Client: The target is the Hpt domain-containing protein from Sessilibacter corallicola: MAETKYFDSYALSSLKEILAGDFENLLSAYRKDVCEHFDVILHHLKQDDRSGVLKSVHSLKGSSGNIGALAFSKICENFETSVKDNEDSSIEENSRLFFESKTPLLLEIDSLLETCC

The starting nanobody, numbered sequentially like the target, is: QVQLVESGGGLVQAGGSLRLSCAASRSGLIILLMGWYRQAPGKQRELVADITLDGDANYADSVKGRFTIARDNAKNTAYLQMNSLKPEDTAVYYCNALIVLRRSNQLWGQGTQVTVSS

Predicted structure:
């Protein structure tokens, strides 16, 4: 069985049963959402717009929870919290974990889409 | 204290080449975006090129096809290869890095003069 780092297997199984053929469409929409939010976050960082960063990370946390990407949703939560707390060491650590997750998460989504099809 | 250490500028004749380097003074940082801006006398600072952590490069229209940006993430170092230089490329080139910080998310180098003689 392929190992999933960011997605919870029970949440995925439940969603596939409920949504059946629509699951692929939902997962594809989530992939687009991930890409868009990472771009938006970079934009807000360039503008030193902390509120924009927090709004976008919060949205990504919610959509990740809804699709069953529970480990990634927790990474979003930790990054959001560290930015709110405004603590240098936690910001550095949690931003590293957050931004390093982008490419592996997208690869995991792509793998899931291949097995759906 | 993280600093950007720049090198590689100088004087060159039109049609020539230069390579700029920019290295962060501390390893282990996640630098989301590295790149160069340039500023000629009496003009505003403008983006020349930048490159994301994932290696996606972006270029100003005026330098596309002539300049190439690359980065070595292990060394937190970026390189700007500048070919087919024109007198219009004459400027101070400032390295820029985007990281998540408490106050400002941008670091700037001190600038490197590039002079292209006709």
């Amino acid at each position: 069985m392929a190992e999933t780092k960011y997605f919870d297997s029970y949440a995925l199984s439940s969603l596939k049963e409920i949504l059946a053929g629509d699951f692929e469409n939902l997962l594809s929409a989530y992939r687009k959402d991930v890409c868009e939010h990472f771009d938006v976050i970079l934009h807000h960082l360039k503008q030193d717009d902390r509120s924009g960063v927090l709004k976008s990370v919060h949205s990504l946390k919610g959509s990740s929870g809804n699709i069953g990407a529970l480990a990634f949703s927790k990474i979003c939560e930790n990054f959001e919290t560290s930015v709110k707390d405004n603590e240098d060491s936690s910001i550095e650590e949690n931003s590293r974990l957050f931004f390093e997750s982008k490419t592996p998460l997208l690869l995991e989504i792509d793998s899931l889409l291949e097995t759906c099809c | 204290q993280v600093q950007l250490v720049e090198s590689g500028g100088g004087l060159v004749q039109a049609g020539g080449s230069l390579r700029l380097s920019c290295a962060a003074s501390r390893s282990g940082l996640i630098i989301l975006l590295m790149g160069w801006y340039r500023q000629a006398p009496g003009k505003q600072r403008e983006l020349v090129a930048d490159i994301t952590l994932d290696g996606d490069a972006n270029y100003a229209d005026s330098v596309k096809g002539r300049f190439t940006i690359a980065r070595d993430n292990a060394k937190n170092t970026a390189y700007l290869q500048m070919n087919s230089l024109k007198p219009e490329d004459t400027a101070v080139y400032y390295c820029n890095a985007l990281i998540v910080l408490r106050r400002s998310n941008q670091l700037w180098g001190q600038g490197t003069q590039v002079t292209v003689s006709s």

Consultant: Every structure and outcome here is computed, and none is measured.

Client: Could R102L in CDR3 cost the binder some of its grip?

Consultant: No, the predicted grip stays as before. Leucine gives up arginine's salt bridge to the target's Asp88 and hydrogen bond to Asn86, but still touches both and reaches Ile91. The charge seems dispensable, and the starting design remains the parent.

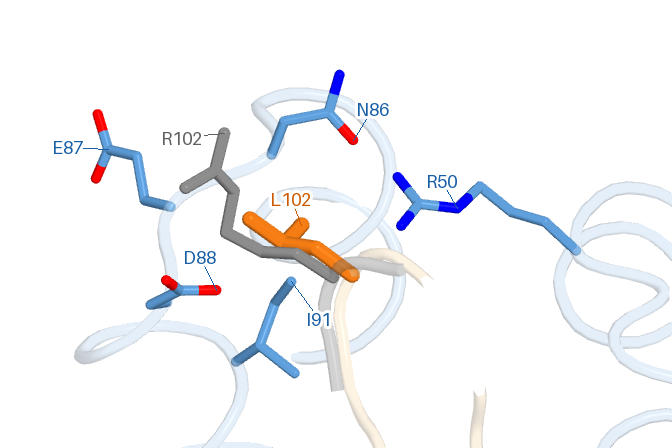
R102L beside target Arg50, Asn86 and Asp88, with the old side chain gray, the new orange and target residues blue. These views use one predicted model apiece and draw its polar contacts as dashes; the discussion ignores those that don't recur across predictions.

Client: Do I30F, R102T and Q106N together make a better or a worse binder?

Consultant: A better one, by prediction, and it becomes the parent. In CDR1, Phe30 adds the target's Phe99 to isoleucine's contacts with Arg96 and Glu100. In CDR3, Thr102 trades the salt bridge for hydrogen bonds to target Asp88, while Asn106 keeps glutamine's bond to the Lys46 backbone. No single replacement can be credited.

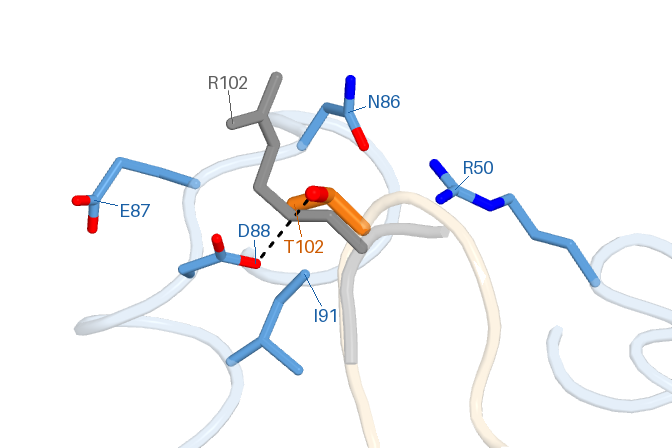
R102T beside target Asn86, Glu87 and Asp88.

Client: Does L32G with N106K improve the binder?

Consultant: No, it is predicted to be far worse, with no reliable placement on the target. Glycine removes the CDR1 side chain resting against target Leu42 and Phe99, and lysine puts a positive charge near target Lys46. Either could be responsible.

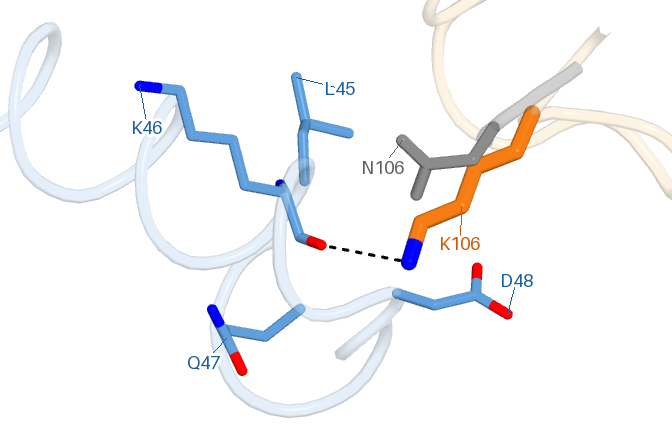
N106K near target Leu45, Lys46 and Asp48.

Client: I'm thinking about N105D in CDR3. Worth it?

Consultant: Probably not; binding is predicted to fall. Asparagine hydrogen-bonds to the target's Asp48 and Leu45 backbone. Aspartate loses those bonds and sets like charge beside Asp48, which a new salt bridge to target Arg50 apparently cannot offset.

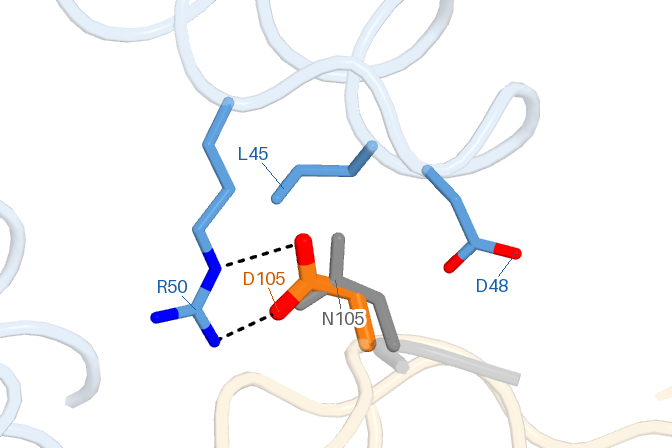
N105D among target Leu45, Asp48 and Arg50.

Client: Choose one label for S104T: beneficial, detrimental or neutral.

Consultant: Neutral, as modelled, so the parent stays. Threonine retains a hydroxyl, and with it this CDR3 position's hydrogen bond to Asp48 in a target loop.

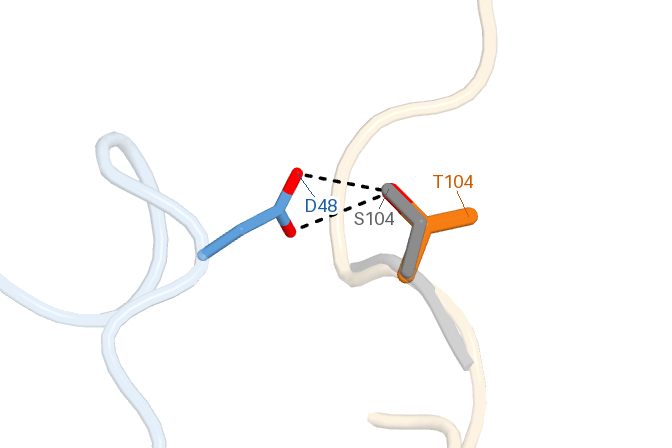
S104T beside target Asp48.

Client: Could V100I, L101V and S104I, all in CDR3, loosen the grip?

Consultant: Yes, the predicted grip loosens greatly, and the binder shifts. Val100 nestles among target Leu45, Phe79, Ile91 and Ser95; isoleucine keeps only Ser95 and meets Glu92. Ile104 touches target Leu45 but cannot hydrogen-bond to Asp48, while position 101 stays peripheral. Crowding at 100 or the missing hydroxyl could explain it.

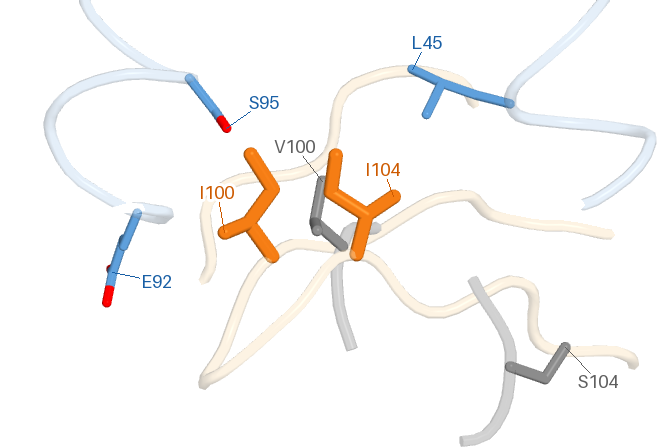
V100I and S104I near target Leu45, Glu92 and Ser95, with the old binder laid onto the new pose.

Client: Does F30P leave the binder better or worse?

Consultant: Neither; predicted binding stays comparable, and Phe30 is retained. Proline leaves the target's Phe99 and Glu100, keeps Arg96 and picks up Glu92. An aromatic ring seems optional here.

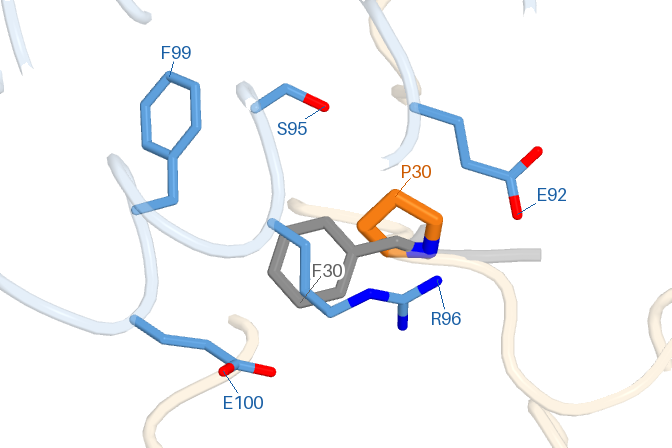
F30P near target Glu92, Arg96 and Phe99.

Client: Does L98G in CDR3 make this a better binder?

Consultant: No, a far worse one in the prediction. Leucine lies against the target's helical Leu42, Leu45 and Lys46, whereas glycine makes no lasting contact. The binder's Ser104 and Asn105 also lose hydrogen bonds, suggesting that Leu98 helps seat the loop.

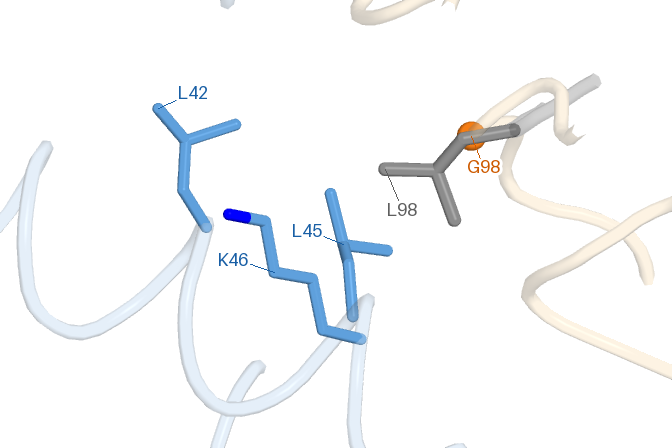
L98G beside target Leu42, Leu45 and Lys46.

Client: Are F30W, L98F and L101I worth making together?

Consultant: Probably not; predicted binding falls sharply, and no dependable complex emerges. Larger rings at 30, by target Phe99, and at 98, by target Leu42 and Leu45, may not fit, but their effects are entangled with the replacement at 101.

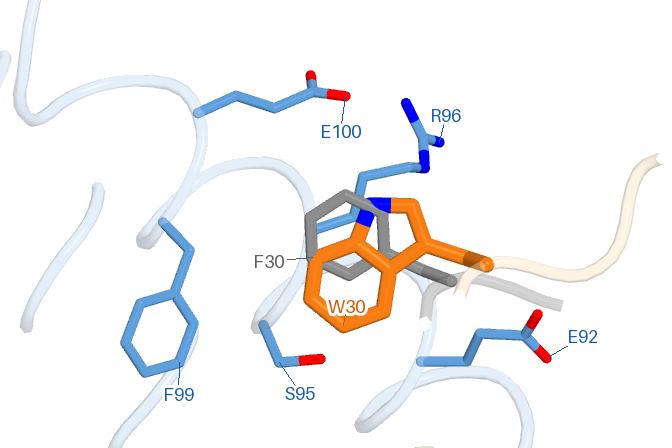
F30W near target Arg96, Phe99 and Glu100.

Client: Which label suits L101I alone: beneficial, detrimental or neutral?

Consultant: Neutral, by prediction. Like leucine, isoleucine only grazes the target's Asp88 and Ile91. That points to the larger rings, singly or together, as the problem in the previous step. The parent is unchanged.

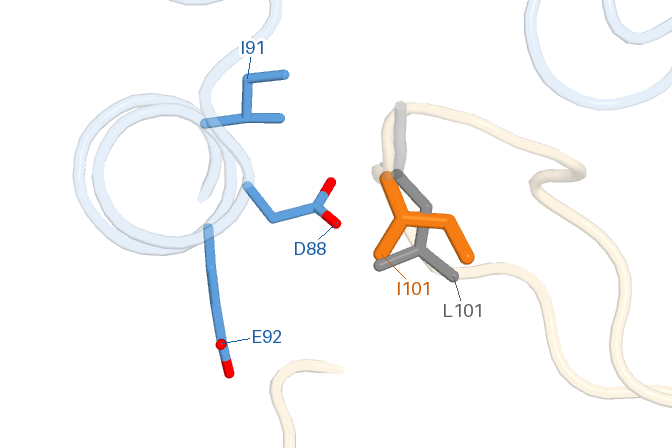
L101I near target Asp88, Ile91 and Glu92.

Client: Could L29Y with L101V cost some grip?

Consultant: No, the modelled grip holds level, and neither is carried forward. In CDR1, Tyr29 leans on target Glu92, which leucine only brushes, but the binder's Arg26 loses its salt bridge there. Val101 remains marginal. Gains and losses may cancel.

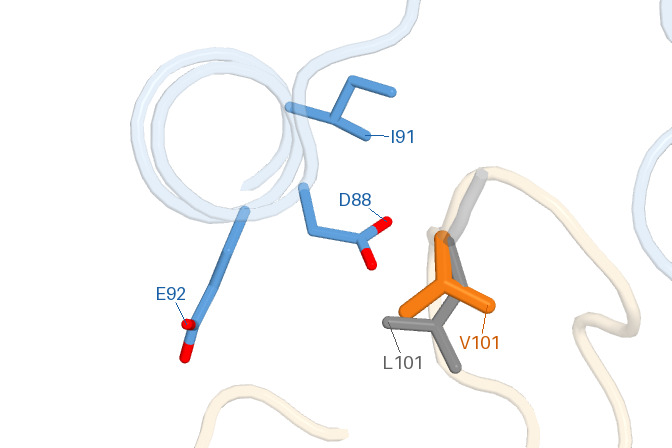
L101V near target Asp88, Ile91 and Glu92.

Client: Is the binder better or worse with F30Y and T102S?

Consultant: Better, as computed, and this is the new parent. Tyr30 keeps the ring's contacts with target Arg96, Phe99 and Glu100. Ser102 still hydrogen-bonds to target Asp88, though it leaves Arg50 and Glu87, and the binder's Leu101 now meets target Glu92. These contacts don't clearly explain the gain or say which replacement supplies it.

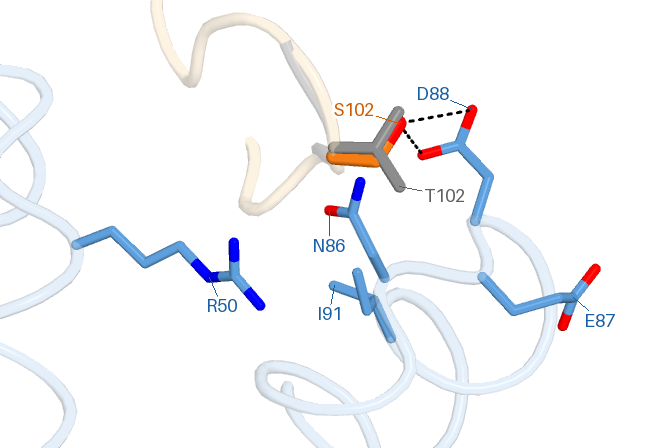
T102S beside target Arg50, Asn86 and Asp88.

Client: Do L32V, D50T and L98I improve the binder?

Consultant: No, it is predicted to be much worse. Val32 keeps target Phe99 but loses Leu42, and Thr50 in CDR2 drops aspartate's faint contact with target Lys46. Ile98 retains leucine's partners, yet the binder's Ser104 and Asn105 lose hydrogen bonds. Branching close to the backbone may suit this surface poorly, though no replacement is isolated.

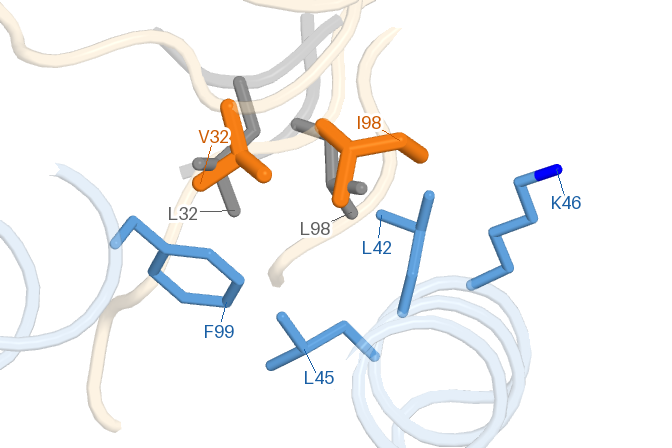
L98I and L32V near target Leu42, Leu45, Lys46 and Phe99.

Client: What about N106P? Worth it?

Consultant: Probably not; a steep drop is predicted, with no trustworthy binding arrangement. Asn106 hydrogen-bonds to the target's Lys46 backbone. Proline cannot donate a hydrogen bond and constrains the loop, and either may matter.

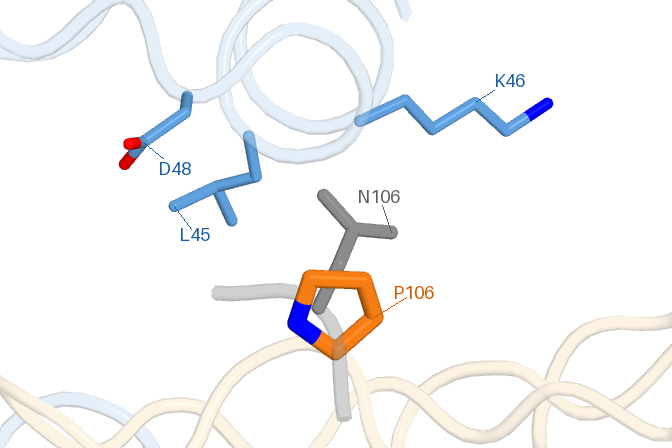
N106P near target Leu45, Lys46 and Asp48.

Client: Give one label for L32I, S104Y and N105K together.

Consultant: Strongly detrimental, in the prediction, and the binder changes position. Ile32 loses target Leu42. Tyr104 leaves target Asp48 for Leu45, Ile91 and Ser95, while Lys105 keeps none of asparagine's contacts. Tyrosine's new contacts apparently cannot make up for the combined losses.

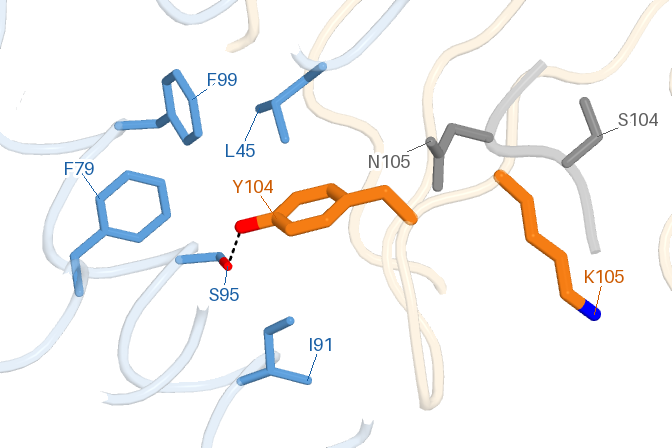
S104Y and N105K near target Leu45, Ile91 and Ser95, with the old binder laid onto the new pose.

Client: Could Y30R weaken the grip?

Consultant: Yes, the predicted grip weakens greatly. Arginine gains a salt bridge to target Glu100 but loses Phe99. Proline also loses Phe99 without harm, so that alone is unlikely to explain it; placing a positive charge against target Arg96 may contribute.

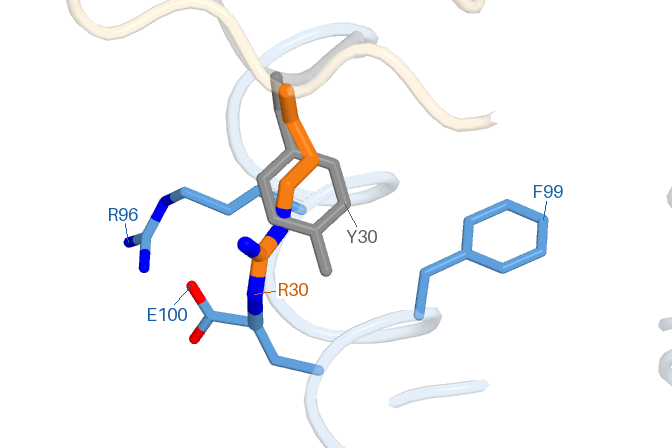
Y30R beside target Arg96, Phe99 and Glu100.

Client: Does L98N give a better or a worse binder?

Consultant: A far worse one is predicted, with no convincing fit to the target. Asparagine is close to leucine in size but polar, probably a poor partner for target Leu42 and Leu45. Together with glycine's result, this suggests a need for hydrophobic bulk.

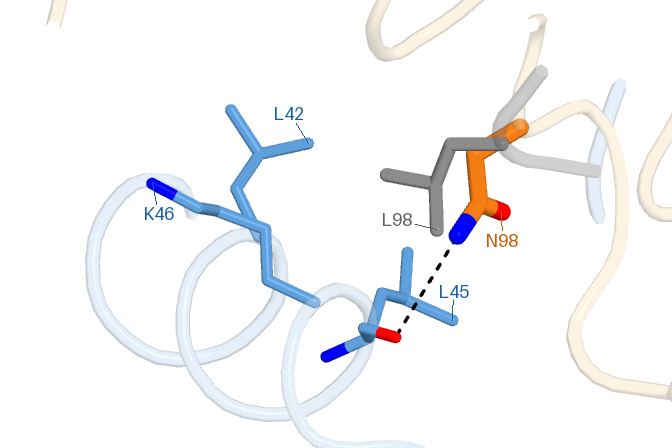
L98N beside target Leu42, Leu45 and Lys46.

Client: Does L101H make this a better binder?

Consultant: Yes, it is predicted to, and it is kept. Leucine touches target Glu92, whereas histidine lies against Asp88 and hydrogen-bonds to it. The aliphatic side chains tried here cannot form that bond, which plausibly explains the gain.

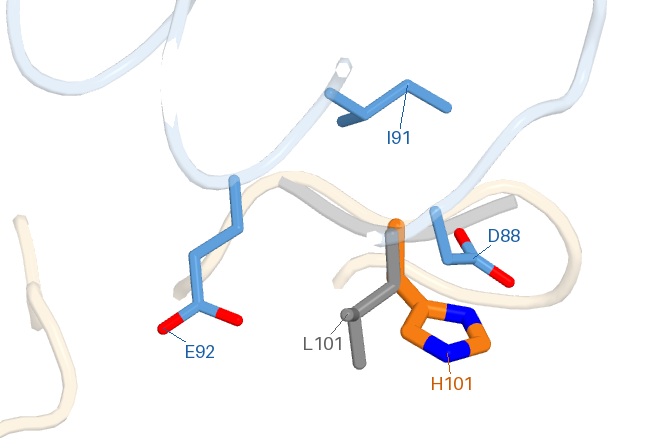
L101H near target Asp88, Ile91 and Glu92.

Client: Which design is best overall?

Consultant: That last one, predicted to bind far better than the start, with a confidently modelled interface. It carries I30Y, L101H, R102S and Q106N: QVQLVESGGGLVQAGGSLRLSCAASRSGLYILLMGWYRQAPGKQRELVADITLDGDANYADSVKGRFTIARDNAKNTAYLQMNSLKPEDTAVYYCNALIVHSRSNNLWGQGTQVTVSS

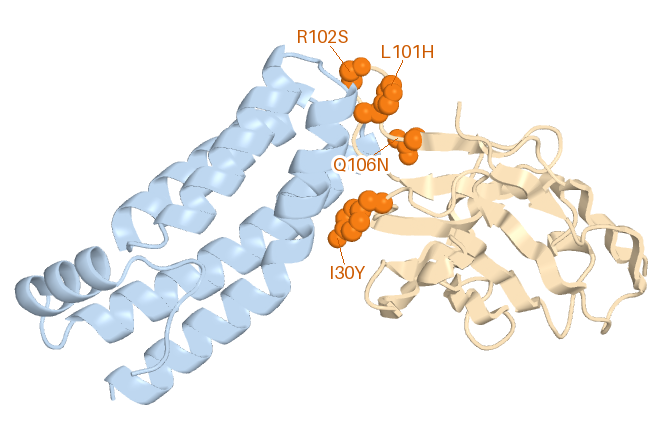
The final complex, target pale blue and binder pale orange, with side chains that differ from the start as orange spheres.

Client: What does this target want from a binder?

Consultant: The predictions favor a hydrophobic center with uncharged hydrogen-bonding groups around it. The binder's Leu32, Leu98 and Val100 cover the target's helical Leu42, Leu45, Phe79, Ile91 and Phe99. The evidence is clearest for Leu98, since positions 32 and 100 change only alongside others. Position 30 takes an uncharged side chain against target Arg96, with tyrosine in the best design.

At the edges, the predictions favor histidine at 101 and a small hydroxyl side chain at 102, both facing target Asp88. Serine or threonine at 104 and asparagine at 105 suit target Asp48, and an amide at 106 suits the Lys46 backbone.

They disfavor glycine or asparagine at 98, aspartate at 105, proline at 106 and arginine at 30. A new salt bridge is no guarantee: those at 30 and 105 both accompany weaker predicted binding.